Student: The target is a ferredoxin from Leptospira: MSDERLFPKTIDEVILEKVRFFFLPDRTAAFVKNLVEGKVSERSLICCNSGCDVCNETIYNCYVAVKKELEKT

The starting design is an antibody Fv: VH: EVQLVESGGGLVQPGGSLRLSCAASGFTDEFSGDHWVRQAPGKGLEWVARIDTDFGIINYADSVKGRFTISADTSKNTAYLQMNSLRAEDTAVYYCARRVLSDDLGVDEYWGQGTLVTVSS VL: DIQMTQSPSSLSASVGDRVTITCRASQDILDILAWYQQKPGKAPKLLIYSDGTLESGVPSRFSGSGSGTDFTLTISSLQPEDFATYYCQQIFSSSYTFGQGTKVEIK

Computed backbone of the complex, before any changes:
Amino acid sequence: MSDERLFPKTIDEVILEKVRFFFLPDRTAAFVKNLVEGKVSERSLICCNSGCDVCNETIYNCYVAVKKELEKT
Amino acid sequence: EVQLVESGGGLVQPGGSLRLSCAASGFTDEFSGDHWVRQAPGKGLEWVARIDTDFGIINYADSVKGRFTISADTSKNTAYLQMNSLRAEDTAVYYCARRVLSDDLGVDEYWGQGTLVTVSS
Amino acid sequence: DIQMTQSPSSLSASVGDRVTITCRASQDILDILAWYQQKPGKAPKLLIYSDGTLESGVPSRFSGSGSGTDFTLTISSLQPEDFATYYCQQIFSSSYTFGQGTKVEIK
């Protein structure tokens, strides 16, 4: 009933959509995909220069948005 | 026609509160990320806060953390900025901006015309 | 917060001139930056985001370049409607810091 789309979005489509929404370069999509698929650790987004915090928060937010969208399916 | 309209600005004393609204109209089926940006008279732009309810993202500038709260009512297509413990340095024109995904996977960004907040004794 | 320093603070140029505005970040921002135009009494308008992507409807005379900490907005042939103040904004961190602005005046 609620599936009104003819085809579900692919993981690549979801990633590119969020990458663009967050003003990230398209080349970032591969890195975000590696994060989503677990090939790169989330810890790679944490910097310990002055404490341990997320250092590229825009990429982190994009990654979170992708995960959240994929969890809806 | 797509439009964002800010409201709720005015004159308030230091320590007071105001609630700003950003009402959107003419937007259809889109995901949105709403931002507040302020500009003190004769000064440059300063980002204040963002909200994206679809993804659970809320961020604040350090200068307003703990004093300002951003929220949204998606059923009314309206974002809000609750401003408490206002200070003279919060005096500015407050703009809201909305980022949406366009039909061709581009990004469009829309701005309101701003609402003036004056914090003065 | 990441500080964004623009130069020059203002400039004057003639119609047809090539205009260059620079923006320097206090740390590497991985080319995650936007450029805005603001005319007097108006809201800002997004020109360029990401690594030089033009927003829809922005004339091709505008371009963005740079990497690391040093970024440039170029107007290849200045037009009368380009009189405005230009801002860079880092969007790498969630503080989304703007530069202080560059006012472009047309002679």

How does it sit on the target?

Tutor: The structures and binding outcomes here are all computed, and none is measured. Binder residues are marked HC or LC for heavy or light chain, and numbered sequentially along each chain.

HC Arg99, HC Val107, LC Leu46, LC Tyr49 and LC Ile91 surround target Phe23. The heavy chain also covers the helices bearing target Phe21, Phe22 and Asn61. The light chain makes salt bridges to target Arg27 and hydrogen bonds to target Glu57 and Thr58. This is the working design until a change improves on it.

Student: What happens on changing LC phenylalanine 92 to glutamine, in CDR-L3?

Tutor: Predicted binding is essentially unchanged. The phenylalanine rests against target Cys55 and Asn56, while its backbone hydrogen-bonds to target Glu57 and Thr58. Glutamine could keep those backbone bonds, but its placement is too uncertain to tell.

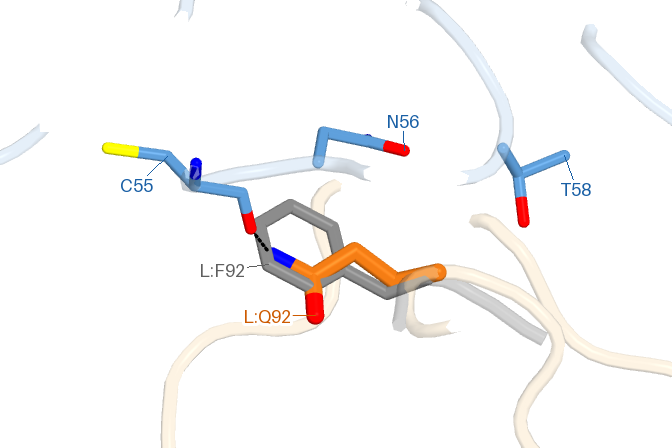
LC phenylalanine 92 (gray) to glutamine (orange), with target Cys55, Asn56 and Thr58 in blue. These views use one predicted model apiece and draw its polar contacts as dashes; a bond that most other predictions lack is treated as absent in the text.

Student: And LC aspartate 51 to glycine, in CDR-L2?

Tutor: That is predicted to be harmless, with no clear gain. The salt bridge to target Arg27 goes, along with most contact with target Pro25. In possible compensation, LC Ser50 settles against target Leu24 and Pro25, and HC Glu109 meets target Phe23.

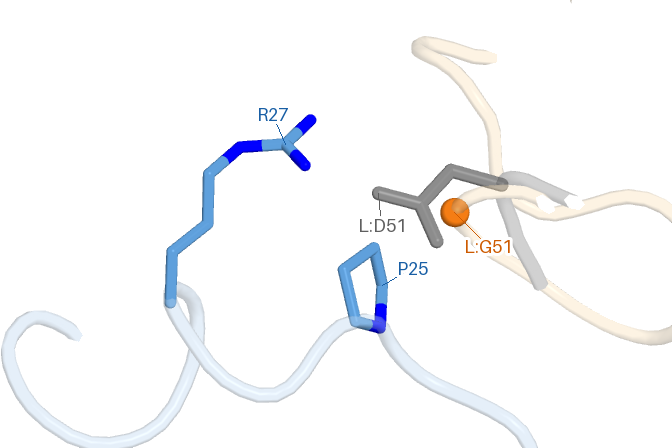
LC aspartate 51 to glycine, with target Pro25 and Arg27.

Student: What about LC serine 94 to leucine, in CDR-L3?

Tutor: Predicted binding stays about level. Serine hydrogen-bonds to target Glu57 through both backbone and side chain. Leucine lacks the hydroxyl, and without a reliable structure it is unclear why this is tolerated.

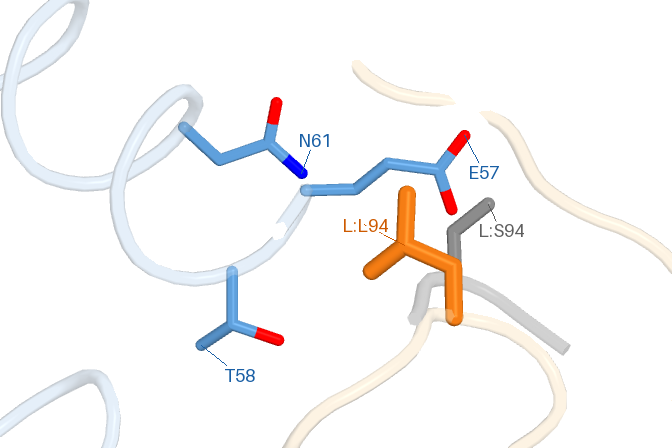
LC serine 94 to leucine, with target Glu57, Thr58 and Asn61.

Student: And next door, LC serine 93 to histidine?

Tutor: Predicted binding hardly moves. Serine only grazes target Glu57 and Thr58, so there may be little to lose. Where histidine would sit is uncertain.

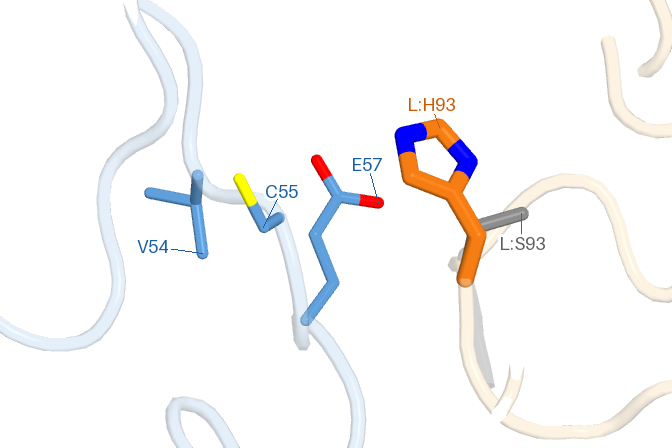
LC serine 93 to histidine, with target Val54, Cys55 and Glu57.

Student: How does LC tyrosine 49 to isoleucine fare, in the framework?

Tutor: It leaves predicted binding about the same, so the start remains the working design. Tyrosine lies against target Phe23. Isoleucine might offer a similar hydrophobic surface, but no dependable pose confirms that.

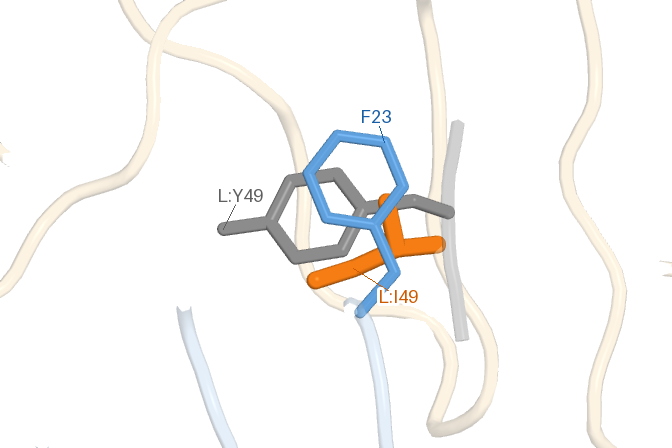
LC tyrosine 49 to isoleucine, with target Phe23.

Student: What about HC glycine 33 to serine, in CDR-H1?

Tutor: Predicted binding is stronger, and the change enters the working design. Glycine scarcely reaches target Phe21, whereas serine sits against it. A small side chain probably fills spare room by the ring, outweighing the contact lost between HC Val107 and target Arg20.

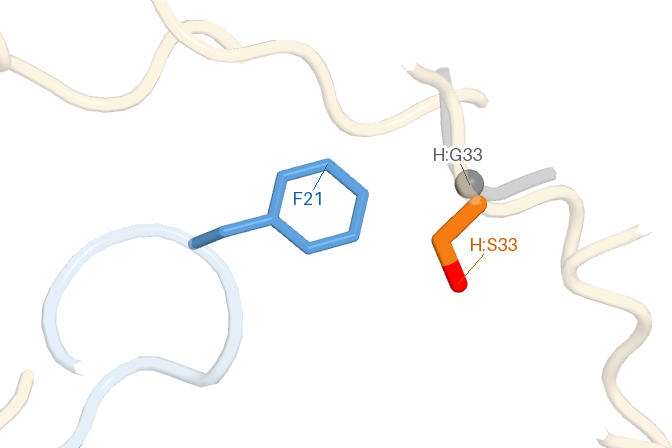
HC glycine 33 to serine, with target Phe21.

Student: And HC leucine 105 to phenylalanine, in CDR-H3?

Tutor: This is predicted to be helpful, and it is kept. Both residues lean on target Leu16 and Arg20, with a backbone hydrogen bond to the arginine. The broader ring may cover that surface more fully, though the contacts alone do not explain the gain. HC Glu30 also comes close to target Glu17, a potentially repulsive pairing.

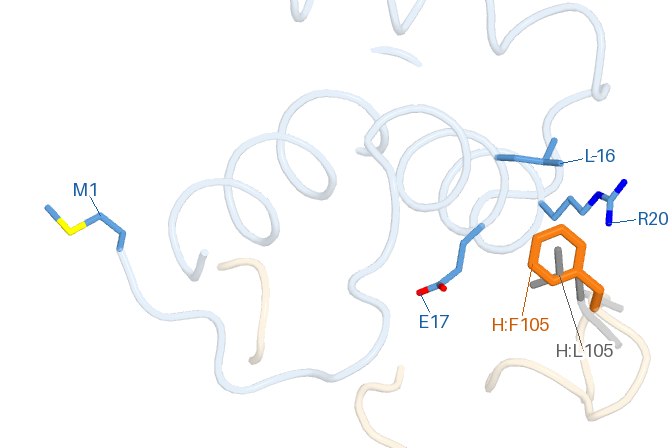
HC leucine 105 to phenylalanine, with target Leu16, Glu17 and Arg20.

Student: What does the trial of LC isoleucine 32 to asparagine, in CDR-L1, show?

Tutor: Predicted binding is much weaker, so isoleucine stays. It makes a hydrophobic contact with target Leu24, which a polar amide probably replaces poorly. That is an inference, since the variant cannot be placed reliably.

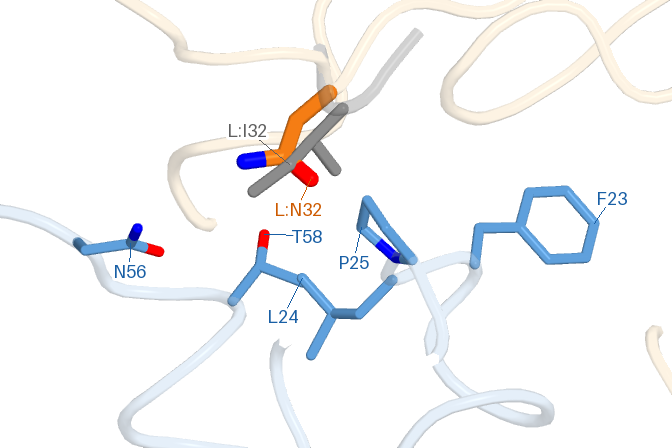
LC isoleucine 32 to asparagine, with target Phe23, Leu24 and Pro25.

Student: How about LC tyrosine 49 to histidine?

Tutor: Predicted binding is reduced, and the change is dropped. Histidine still meets target Phe23, but LC Ala34 loses its contact with that ring, and HC Phe105 loses its hydrogen bond to target Arg20. New heavy-chain contacts with target Arg20 and Phe21 apparently fall short of compensating. Since isoleucine is tolerated in the starting design, histidine's polarity may be the problem.

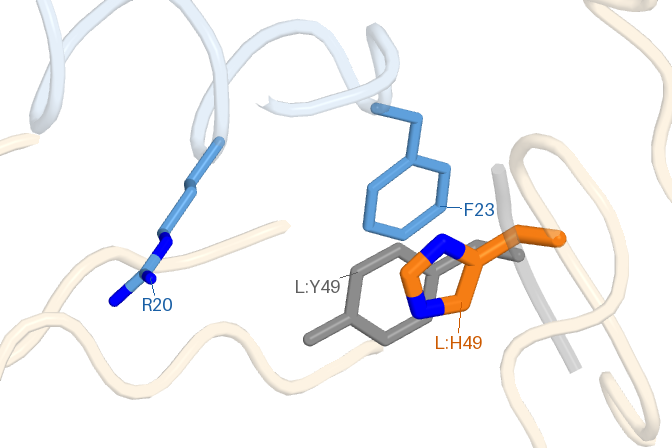
LC tyrosine 49 to histidine, with target Arg20 and Phe23.

Student: And LC aspartate 51 to serine?

Tutor: It is predicted to be harmful, so aspartate remains. Serine keeps neither the contact with target Pro25 nor the salt bridge to target Arg27. Glycine gives up that bridge harmlessly in the starting design, so other losses may matter more. Despite some new packing elsewhere, LC Ser50 loses a hydrogen bond to the backbone of target Leu24, and LC Ala34 parts from target Phe23.

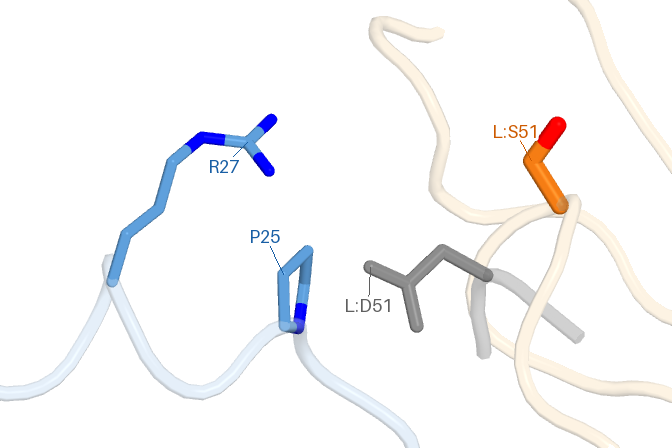
LC aspartate 51 to serine, with target Pro25 and Arg27.

Student: What about LC isoleucine 32 to tyrosine?

Tutor: Predicted binding is sharply reduced, and the working design stands. No trustworthy pose shows what replaces the contact with target Leu24. Taken with asparagine, this suggests a site suited to a hydrophobic side chain of moderate size.

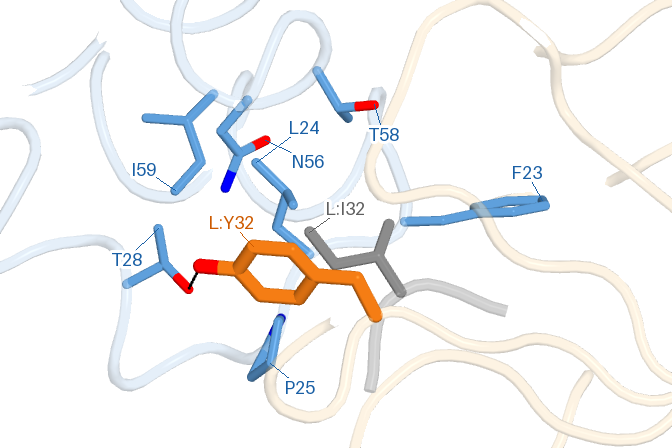
LC isoleucine 32 to tyrosine, with target Phe23, Leu24, Pro25 and Thr58.

Student: How does HC arginine 50 to glutamine fare, in CDR-H2?

Tutor: Predicted binding is weaker, so arginine is retained. It only brushes target Phe22 and Asn61, and glutamine makes no lasting contact. HC Phe55 gains contacts with target Phe21 and Phe22, but HC Asn59 loses its hydrogen bond to target Asn61. Arginine may therefore help by positioning its neighbors.

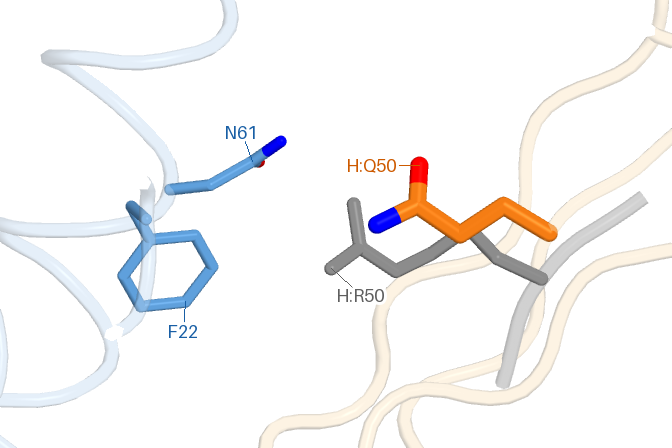
HC arginine 50 to glutamine, with target Phe22 and Asn61.

Student: And LC leucine 30 to phenylalanine, in CDR-L1?

Tutor: That is predicted to be harmful and is set aside. Leucine skims target Pro25, Arg27 and Asn56, and phenylalanine skims only the first two, while HC Phe105 gains contact with target Glu13. These small shifts do not explain the loss.

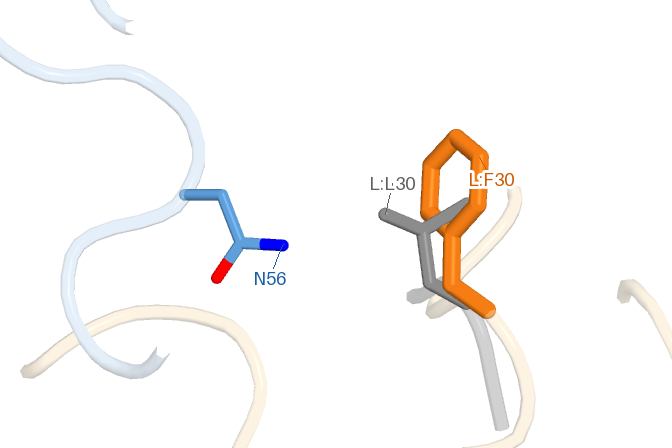
LC leucine 30 to phenylalanine, with target Asn56.

Student: What about HC isoleucine 57 to leucine, in CDR-H2?

Tutor: Predicted binding is far weaker, so the change is rejected. Isoleucine touches both target Phe22 and Asn61. Leucine reaches only the asparagine, and HC Asn59 loses its hydrogen bond to that same residue. Leucine and isoleucine are isomers, so the fit seems to depend on where the side chain branches.

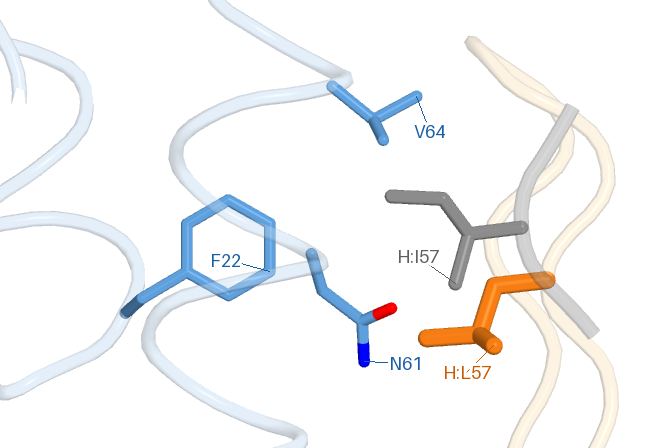
HC isoleucine 57 to leucine, with target Phe22, Asn61 and Val64.

Student: And LC serine 93 to valine?

Tutor: Predicted binding is improved, and valine joins the working design. Serine makes only glancing contact with target Cys55, Glu57 and Thr58, whereas valine rests against the glutamate. LC Tyr96 gains a hydrogen bond to that glutamate too, and HC Glu30 no longer crowds target Glu17. Histidine brings no gain in the starting design, so valine's compact, branched shape may be what helps.

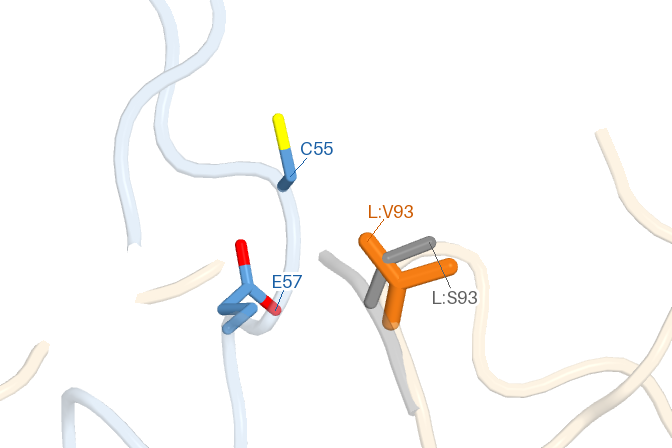
LC serine 93 to valine, with target Cys55 and Glu57.

Student: How about HC serine 32 to asparagine, in CDR-H1?

Tutor: Predicted binding is practically unchanged, so serine stays. Either residue only just reaches target Phe21, which suggests a peripheral position.

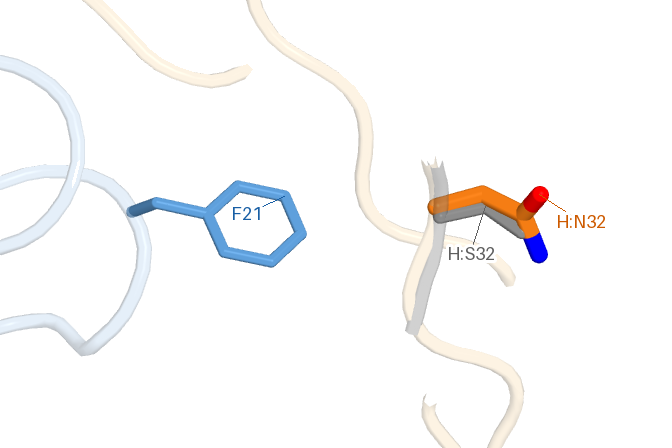
HC serine 32 to asparagine, with target Phe21.

Student: What does the trial of HC phenylalanine 55 to tryptophan, in CDR-H2, show?

Tutor: Predicted binding is about the same, and phenylalanine is kept. Tryptophan preserves the contacts with target Lys18 and Ala65, adds target Phe21, Phe22, Lys68 and Glu69, and hydrogen-bonds to that glutamate. Why this brings no benefit is unclear, but a wider footprint need not mean stronger predicted binding.

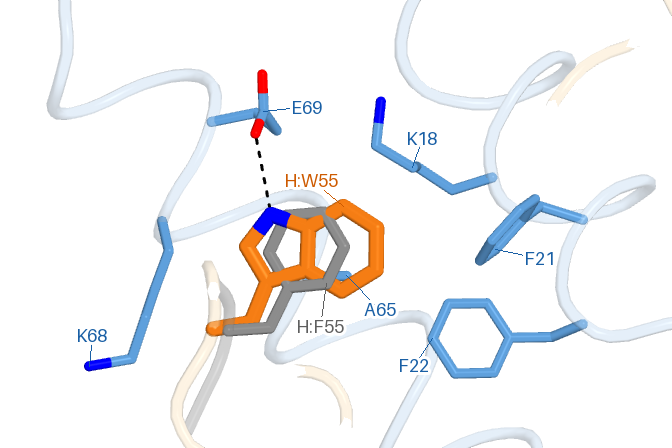
HC phenylalanine 55 to tryptophan, with target Lys18, Phe21, Phe22, Ala65, Lys68 and Glu69.

Student: Which design comes out best overall?

Tutor: The one combining HC glycine 33 to serine, HC leucine 105 to phenylalanine and LC serine 93 to valine. Its predicted binding is much stronger than the starting design's, and its interface is modeled with confidence.

Its sequence is: VH: EVQLVESGGGLVQPGGSLRLSCAASGFTDEFSSDHWVRQAPGKGLEWVARIDTDFGIINYADSVKGRFTISADTSKNTAYLQMNSLRAEDTAVYYCARRVLSDDFGVDEYWGQGTLVTVSS VL: DIQMTQSPSSLSASVGDRVTITCRASQDILDILAWYQQKPGKAPKLLIYSDGTLESGVPSRFSGSGSGTDFTLTISSLQPEDFATYYCQQIFVSSYTFGQGTKVEIK

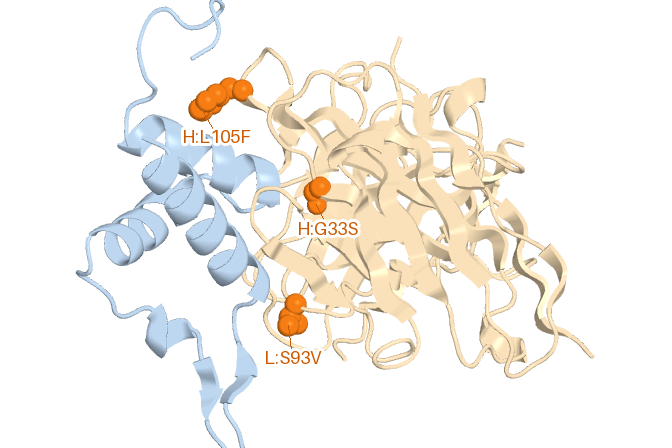
The final complex, with the target pale blue, the binder pale orange and the changed side chains as orange spheres.

Student: So what does this target want from a binder?

Tutor: The predictions favor a close, largely hydrophobic fit along target Phe21 to Leu24. That means small HC Ser33 against target Phe21, beta-branched HC Ile57 against target Phe22, tyrosine or perhaps isoleucine at LC 49 beside target Phe23, and LC Ile32 against target Leu24. On the flanks, they favor aromatic HC Phe105 over target Leu16 and Arg20, and compact LC Val93 against target Glu57.

They also favor keeping the surrounding polar contacts: hydrogen bonds from CDR-L3 to target Glu57 and Thr58, from HC Asn59 to target Asn61, and from LC Ser50 to target Leu24. LC Asp31 supplies the salt bridge to target Arg27 in the final design.

The predictions argue most strongly against asparagine or tyrosine at LC 32 and leucine at HC 57. They also disfavor histidine at LC 49, serine at LC 51, glutamine at HC 50 and phenylalanine at LC 30, so even lightly touching positions deserve care.